A binder for this site had to cover exposed β-strands where greasy side chains (I40, V71, V75, V87) lie among polar ones (K73, Q85, Q120), burying the former without leaving the latter short of partners. The target was an Oppiidae mite protein containing the guanine nucleotide exchange domain of translation elongation factor EF1B beta/delta, and the binder was a nanobody. All structures and outcomes here came from computational prediction, not from experiment.

Target sequence: MVVSVQQVDEEAEKAKAERVQAYHEKKSKKAAVIAKSNVILDVKPWDDETDMKAMEAKVRTIAMDGLVWGVSKLVPLAYGIFKLQIVCVVEDEKVSIDDLTEQIEAFEDFVQSVDIAAFQKI

Starting nanobody: QVQLVETGGGLVQPGGSLKLSCAASGSINDFYLVGWYRQAPGKQRELVATMWGEYTIYSEDSVKGRFTISRDNAKNTVYLQMNSLKPEDTAVYYCNAQDTARFGAEYWGQGTQVTVSS

Co-folded model of the target and the binder:
């Protein structure tokens, strides 16, 4: 009785496939447990002459591992001044809101302050 | 100050439907972040779905395509339409609202029981 080269290759590929499948199942379960939060930030300009569209564009240039920007609104404050309310989703272990806030505030020609308007743990 | 009251819970068979309502005692507008949470016995409370203004900004993976959050600002009411219900959807469902105009203004309902059992 002769064992073919194809039979040996099939056993090796089955073992490899089983290890790859176990790895993907572990990663899939770990990804499903990743703690995330919805965060709404208030981004306030210096005055009513600030280009709010340009300010939002600057904010959205911030890229951090675990950060995804969402929808936004302009909200009246007073005397014709608006603030930007913007949603982001953050992975709790990867994104420090303090760090994100500091990066937004670094746009000093647009941004006076950043505050948390709402927070939801997912 | 806002008070939230959930209604519409009950006992339903697998595959059935329920519509939960969350009545707010005060005005809720498009700047309120509104959502539904659920807590099964022995488990942590989890976010099911949330809206900010007209946007559904979150739906939990296990309920996507089955549950729909909506709101009627004229009635100060938030809804959760639950279709194709499964036994694992059994939980106390809580309505939540955060006023994004007032940091820290968060309100919870008392919860309504949903039981899915054959």
């Amino acid at each position: 009785m002769v064992v073919s080269v194809q039979q040996v290759d099939e056993e090796a590929e089955k073992a490899k496939a089983e290890r790859v499948q176990a790895y993907h199942e572990k990663k899939s379960k770990k990804a499903a447990v990743i703690a995330k939060s919805n965060v709404i930030l208030d981004v306030k300009p210096w005055d009513d002459e600030t280009d709010m569209k340009a300010m939002e564009a600057k904010v959205r240039t911030i890229a951090m591992d675990g950060l995804v920007w969402g929808v936004s609104k302009l909200v009246p404050l007073a005397y014709g001044i608006f603030k930007l309310q913007i949603v982001c989703v953050v992975e709790d272990e990867k994104v420090s809101i303090d760090d994100l806030t500091e990066q937004i505030e670094a746009f000093e020609d647009f941004v006076q302050s950043v505050d948390i308007a709402a927070f939801q743990k997912i | 100050q806002v008070q939230l009251v959930e209604t519409g819970g009950g006992l339903v068979q697998p595959g059935g439907s329920l519509k939960l309502s969350c009545a707010a005692s005060g005005s809720i507008n498009d700047f309120y972040l509104v959502g539904w949470y659920r807590q099964a016995p022995g488990k942590q409370r989890e976010l099911v779905a949330t809206m900010w203004g007209e946007y559904t900004i979150y739906s939990e993976d296990s309920v996507k395509g089955r549950f729909t959050i909506s709101r009627d600002n004229a009635k100060n009411t938030v809804y959760l339409q639950m279709n194709s219900l499964k036994p694992e959807d059994t939980a106390v469902y809580y309505c939540n609202a955060q006023d994004t105009a007032r940091f820290g203004a968060e309100y919870w309902g008392q919860g309504t029981q949903v039981t899915v059992s054959s």

Numbering runs sequentially along each chain rather than following an antibody scheme. Every change was made in the binder, and each trial was compared with the parent sequence, the best design up to that point.

Trial 1 changed CDR3 with Q98→M, A101→L and F103→P. Q98 had hydrogen-bonded to the backbone of target F119, A101 had made no lasting contact, and F103 had rested on target I116 and A117. The set was predicted to be helpful and became the parent sequence. M98 lay against target F119 and Q120, L101 grazed V75 and Q85, and P103 only brushed I116 and A117, while binder I57 gained contact with target V87. Added nonpolar contact may have outweighed the lost hydrogen bond, though no single change could be credited.

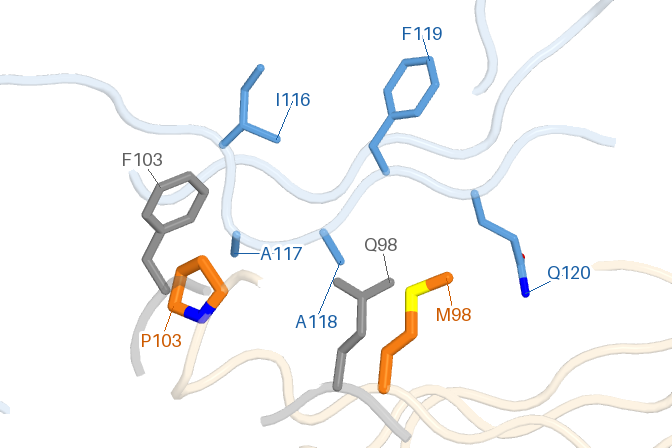
Q98→M and F103→P by target I116 to Q120, with old side chains gray, new ones orange and target residues blue. Each close-up shows one of several predicted models, with close polar atoms joined by dashes; the text counts only contacts that most of the models share.

Trial 2 combined W52→M, I57→Y and L101→V. In CDR2, W52 had spanned target I40, V71, S72, K73, Q85 and V87, and I57 had touched V87; L101 had grazed V75 and Q85. The variant came out far behind in the prediction. It had no reliable docking, and loss of the broad indole ring was a plausible but unisolated cause.

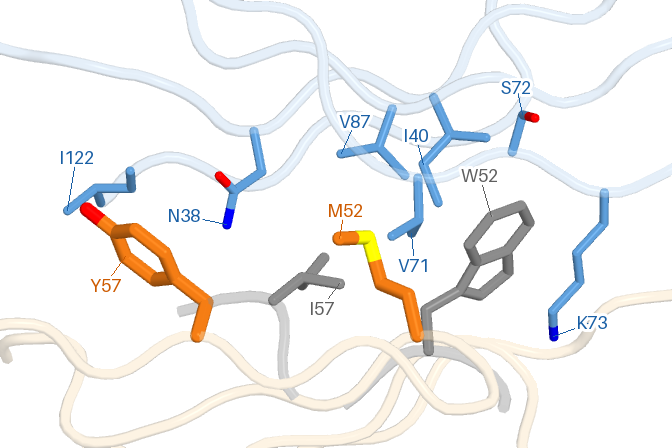
W52→M and I57→Y, overlaid on the parent's pose, near target I40, V71 and V87.

Trial 3 made D30→V and L33→F in CDR1, plus Y55→N in CDR2. D30 had formed a backbone hydrogen bond with target K73, L33 had touched I40 and Q120, and Y55 had covered V71 and K73. These changes were predicted to destabilize the complex greatly. F33 additionally reached target A118, but V30 and N55 held no steady contacts, suggesting that more was lost than the new ring supplied.

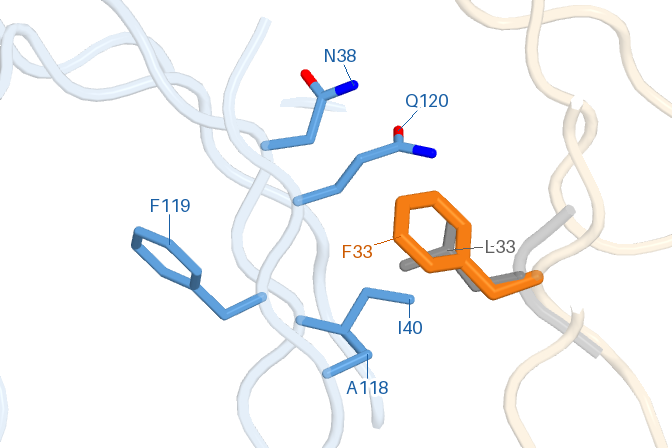
L33→F beside target I40, A118 and Q120.

Trial 4 tested T50→N, at a CDR2 threonine that both hydrogen-bonded to and nestled against target Q120. It was computed to be unfavorable. N50 kept the hydrogen bond and binder Y37 added another, but N50 no longer packed there, framework L47 left target Q120 and I122, and binder I57 left V87. Polar bonding apparently could not replace a close fit.

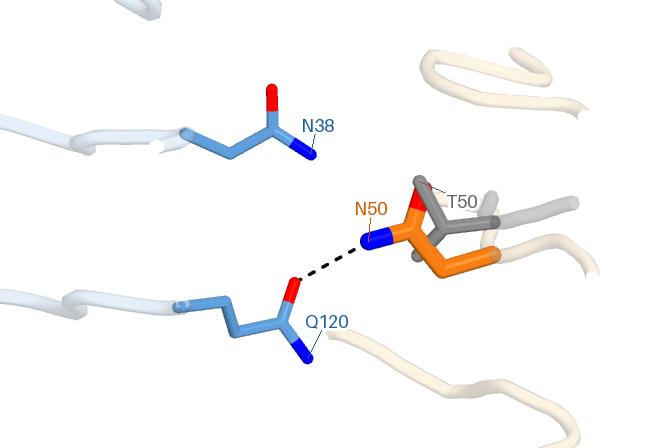
T50→N with target N38 and Q120.

Trial 5 applied I57→L to the residue resting on target V87. This variant was predicted to bind more tightly and became the parent sequence. L57 touched the same valine, so the contacts did not explain the gain; moving the branch farther from the backbone may have eased the fit.

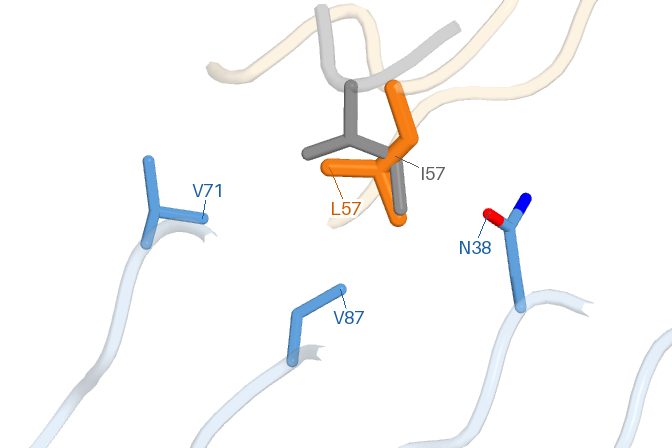
I57→L near target N38, V71 and V87.

Trial 6 brought together F31→W, L57→I and L101→N. F31 in CDR1 had lain across target K73 and V75, L57 on V87, and L101 on V75. The combination was predicted to be harmful. W31 retained only V75, I57 skimmed N38, V71 and V87, and N101 hydrogen-bonded to K83 and Q85; binder L33 gained contact with target I40. Reversing the previous trial's change probably contributed.

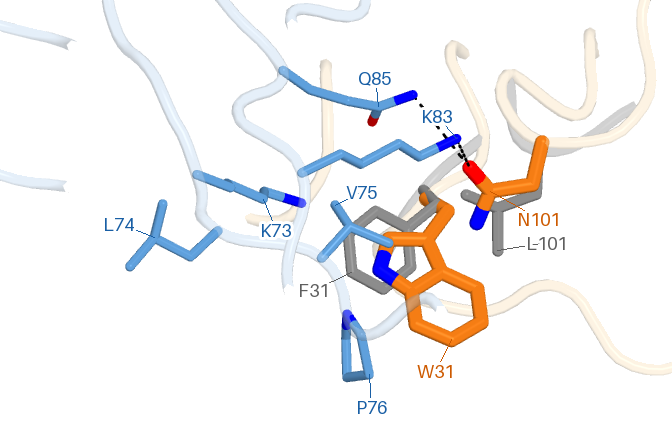
F31→W and L101→N around target K73, V75, K83 and Q85.

Trial 7 introduced W52→R alone, replacing the ring that stretched from target I40 to K73 and V87. Binding was predicted to be far weaker. No dependable pose emerged. Arginine would put a flexible, positive group over nonpolar residues and beside a lysine, a likely poor substitute for a broad, rigid ring.

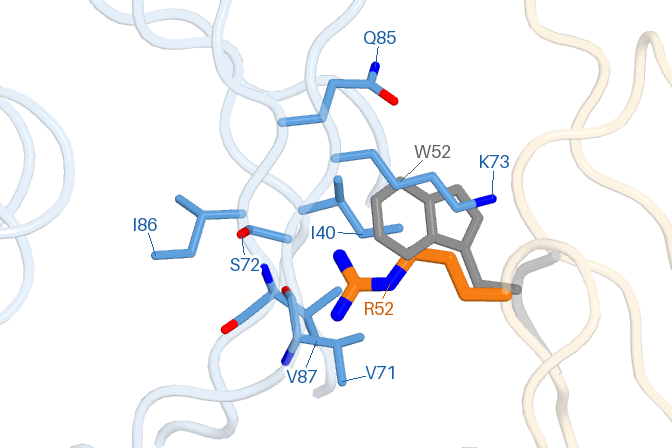
W52→R, overlaid on the parent's pose, by target I40, V71, K73 and V87.

Trial 8 tried W52→E, Y58→L and P103→W. W52 had covered that same patch, Y58 in CDR2 had leaned on target I122, and P103 had brushed I116 and A117. The prediction placed this variant far behind, without a trustworthy complex. A negative charge at 52 apparently served no better than a positive one, although the accompanying changes clouded the comparison.

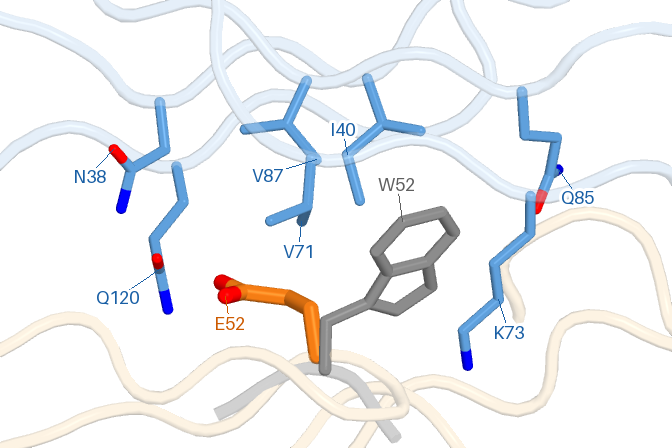
W52→E, overlaid on the parent's pose, by target I40, V71, K73 and Q85.

Trial 9 made T100→V in CDR3, where threonine had engaged target Q85 through backbone and side-chain hydrogen bonds. The change was computed to be strongly unfavorable. V100 settled against target I40 and A117 with no bond to Q85. Since valine has nearly threonine's shape, the missing hydroxyl was the likely cause.

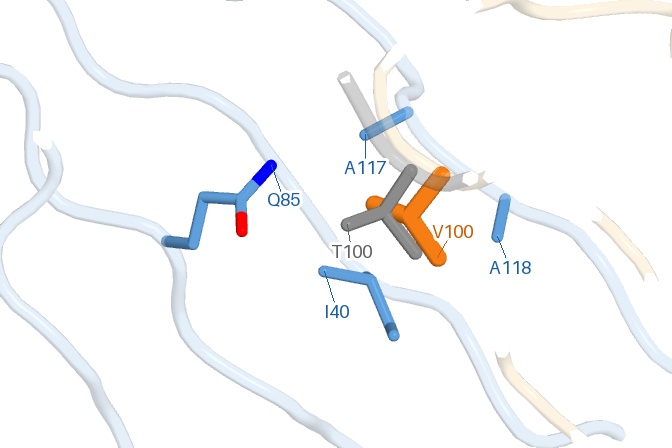
T100→V among target I40, Q85 and A117.

Trial 10 put L101→F at the position touching target V75. It came out behind in the prediction. F101 still met V75, while binder Y55 lost contact with target K73. The larger ring found no new partner and may have nudged the neighboring loops.

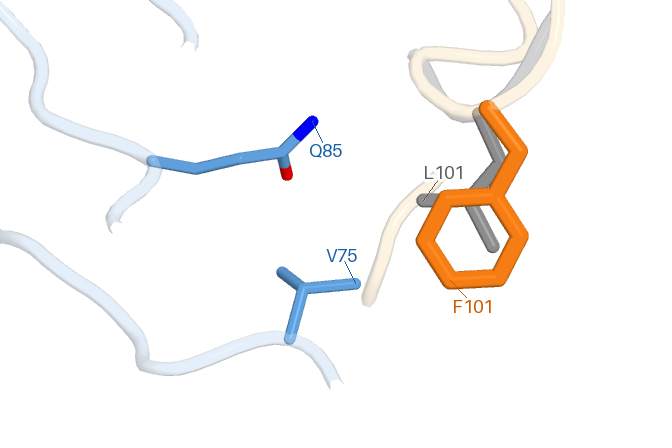
L101→F next to target V75 and Q85.

Trial 11 joined T50→N, Y55→I and M98→I. T50 and M98 had both contacted target Q120, and Y55 had covered V71 and K73. Together they were predicted to be very harmful. N50 and binder Y37 hydrogen-bonded to Q120 and I98 still touched it, but binder L47 withdrew from it and I55 kept only V71. With T50→N already unfavorable alone, the other changes probably deepened the loss.

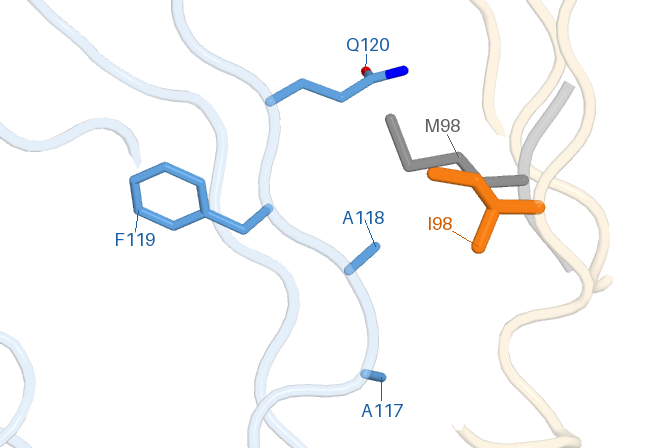
M98→I alongside target A117 to Q120.

In trial 12, T100→W replaced the hydrogen-bond partner of target Q85. A large destabilization of the complex was predicted. The binder could not be placed with confidence, probably because tryptophan lacked the hydroxyl and was too bulky for the space.

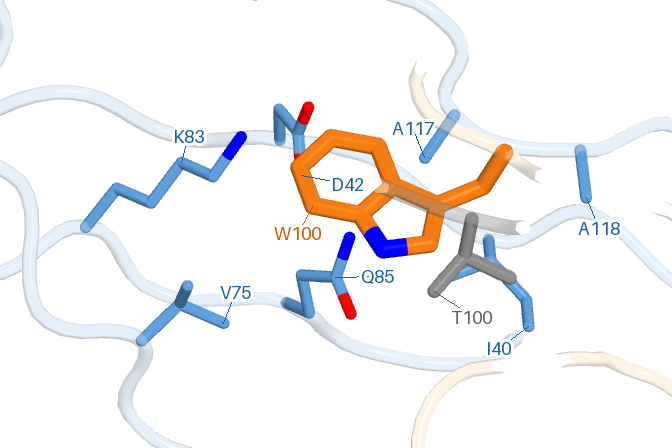
T100→W, overlaid on the parent's pose, near target I40, K83, Q85 and A117.

Trial 13 comprised D30→N, W52→F and G53→E. D30 had made its backbone hydrogen bond with target K73, W52 had covered its wide patch, and G53 in CDR2 had just reached K73. The variant was predicted to bind much more weakly. N30 preserved the bond, E53 formed a salt bridge with K73, and binder L33 gained target I40, but F52 touched only I40, K73 and V87. Binder Y55 lost K73, L101 lost V75, and T100 lost its backbone bond to Q85. The smaller ring may have loosened the whole interface.

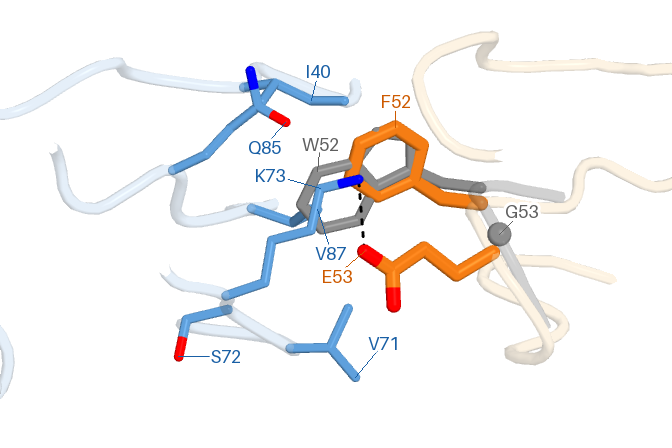
W52→F and G53→E facing target I40, V71, K73 and V87.

Trial 14 made G53→T at the glycine on the fringe of target K73. It was predicted to stabilize the complex and became the parent sequence. T53 pressed against K73, binder E54 formed a salt bridge with it, and P103 settled on target A117. Binder D30 and Y55 released K73, and L101 left V75. A small side chain plausibly filled a gap and positioned the lysine for charge pairing.

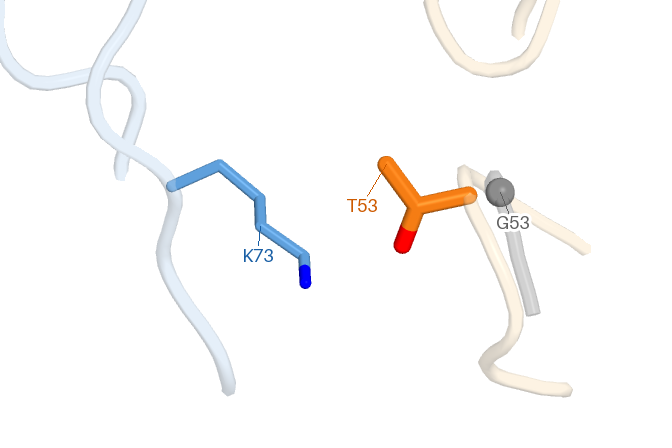
G53→T beside target K73.

Trial 15 grouped F31→Y, Y55→A and L57→N. F31 had rested on target K73 and V75, Y55 on V71, and L57 on V87. The group was computed to be highly unfavorable. Y31 kept those contacts, but A55 scarcely reached V71 and N57 had no stable partner. Binder D30 regained its bond to target K73, while T53 and E54 lost that lysine and P103 lost A117. Uncovering the target valines was a likely cost.

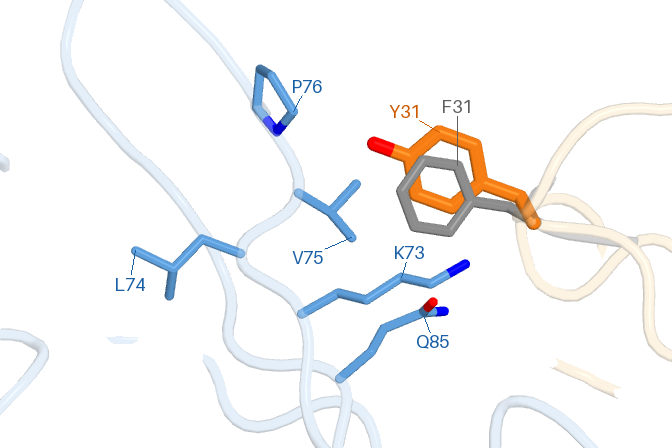
F31→Y near target K73, V75 and Q85.

Trial 16 used F31→Y, E54→Y and Y58→S. F31 had lain on target K73 and V75, E54 had paired with K73, and Y58 had touched I122. This variant came out behind in the prediction. Y31 again held its contacts, Y54 met target E13 and K14 instead of K73, S58 merely grazed N38 and I122, and binder P103 left A117. The lost salt bridge and thinner cover on I122 could each have mattered.

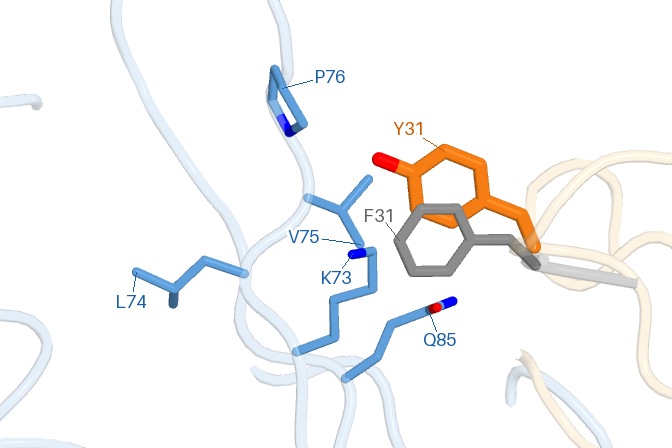
F31→Y near target K73 and V75, with the old binder overlaid on the new pose.

Trial 17 combined L33→Y, W52→L and E54→S. L33 had contacted target I40 and Q120, W52 the patch around V71 and V87, and E54 the charge of K73. The changes were predicted to be severely harmful, and the binding mode was left uncertain. As in every variant lacking W52, reduced coverage was a likely factor.

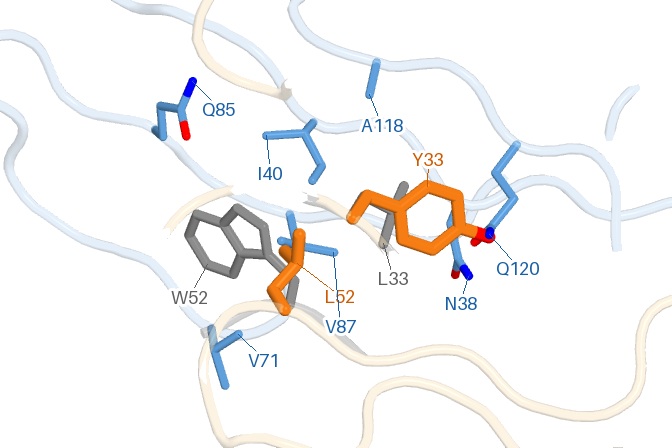
W52→L and L33→Y, overlaid on the parent's pose, near target I40, V87 and Q120.

Trial 18 made T100→E, again at the partner of target Q85. Much weaker binding was predicted. E100 hardly reached Q85, the pose shifted, and binder E54, M98 and P103 lost target K73, Q120 and A117 respectively. Polarity alone seemed insufficient without threonine's short hydroxyl side chain.

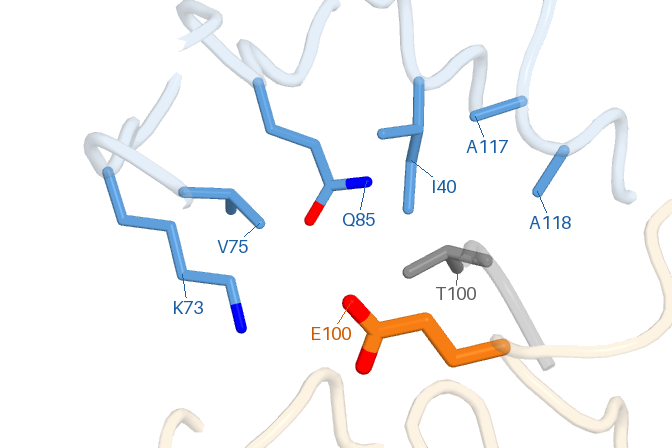
T100→E near target I40, K73, Q85 and A117.

The best design overall was that of trial 14, carrying G53→T, I57→L, Q98→M, A101→L and F103→P. It came out far ahead of the starting nanobody in the prediction, with a confidently modelled interface.

Final nanobody: QVQLVETGGGLVQPGGSLKLSCAASGSINDFYLVGWYRQAPGKQRELVATMWTEYTLYSEDSVKGRFTISRDNAKNTVYLQMNSLKPEDTAVYYCNAMDTLRPGAEYWGQGTQVTVSS

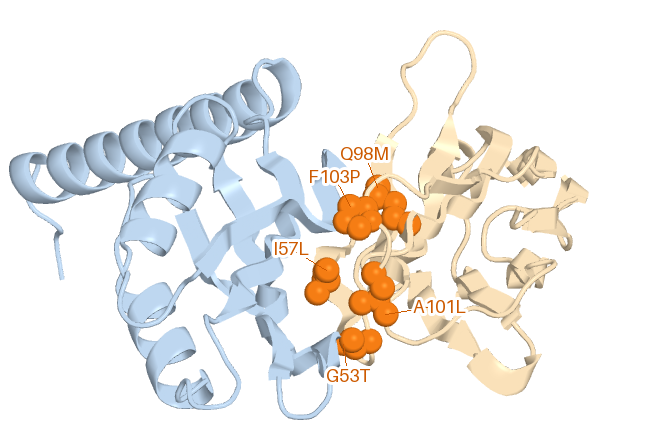
The final complex, target pale blue and binder pale orange, with side chains that differ from the start as orange spheres.

The predictions favored a binder built on W52, a broad ring over target I40, V71, K73 and V87, and T100, a small hydrogen-bonding partner for target Q85. They preferred threonine at 50 against target Q120, leucine at 57 on V87, and threonine at 53, which let binder E54 pair with K73. The best design also kept aromatic F31, Y55 and Y58 over target V75, V71 and I122, and nonpolar L33, L47 and M98 around Q120, though these were never changed singly. The predictions argued against replacing W52 or T100, putting phenylalanine at 101, and trading close packing for extra polar bonds.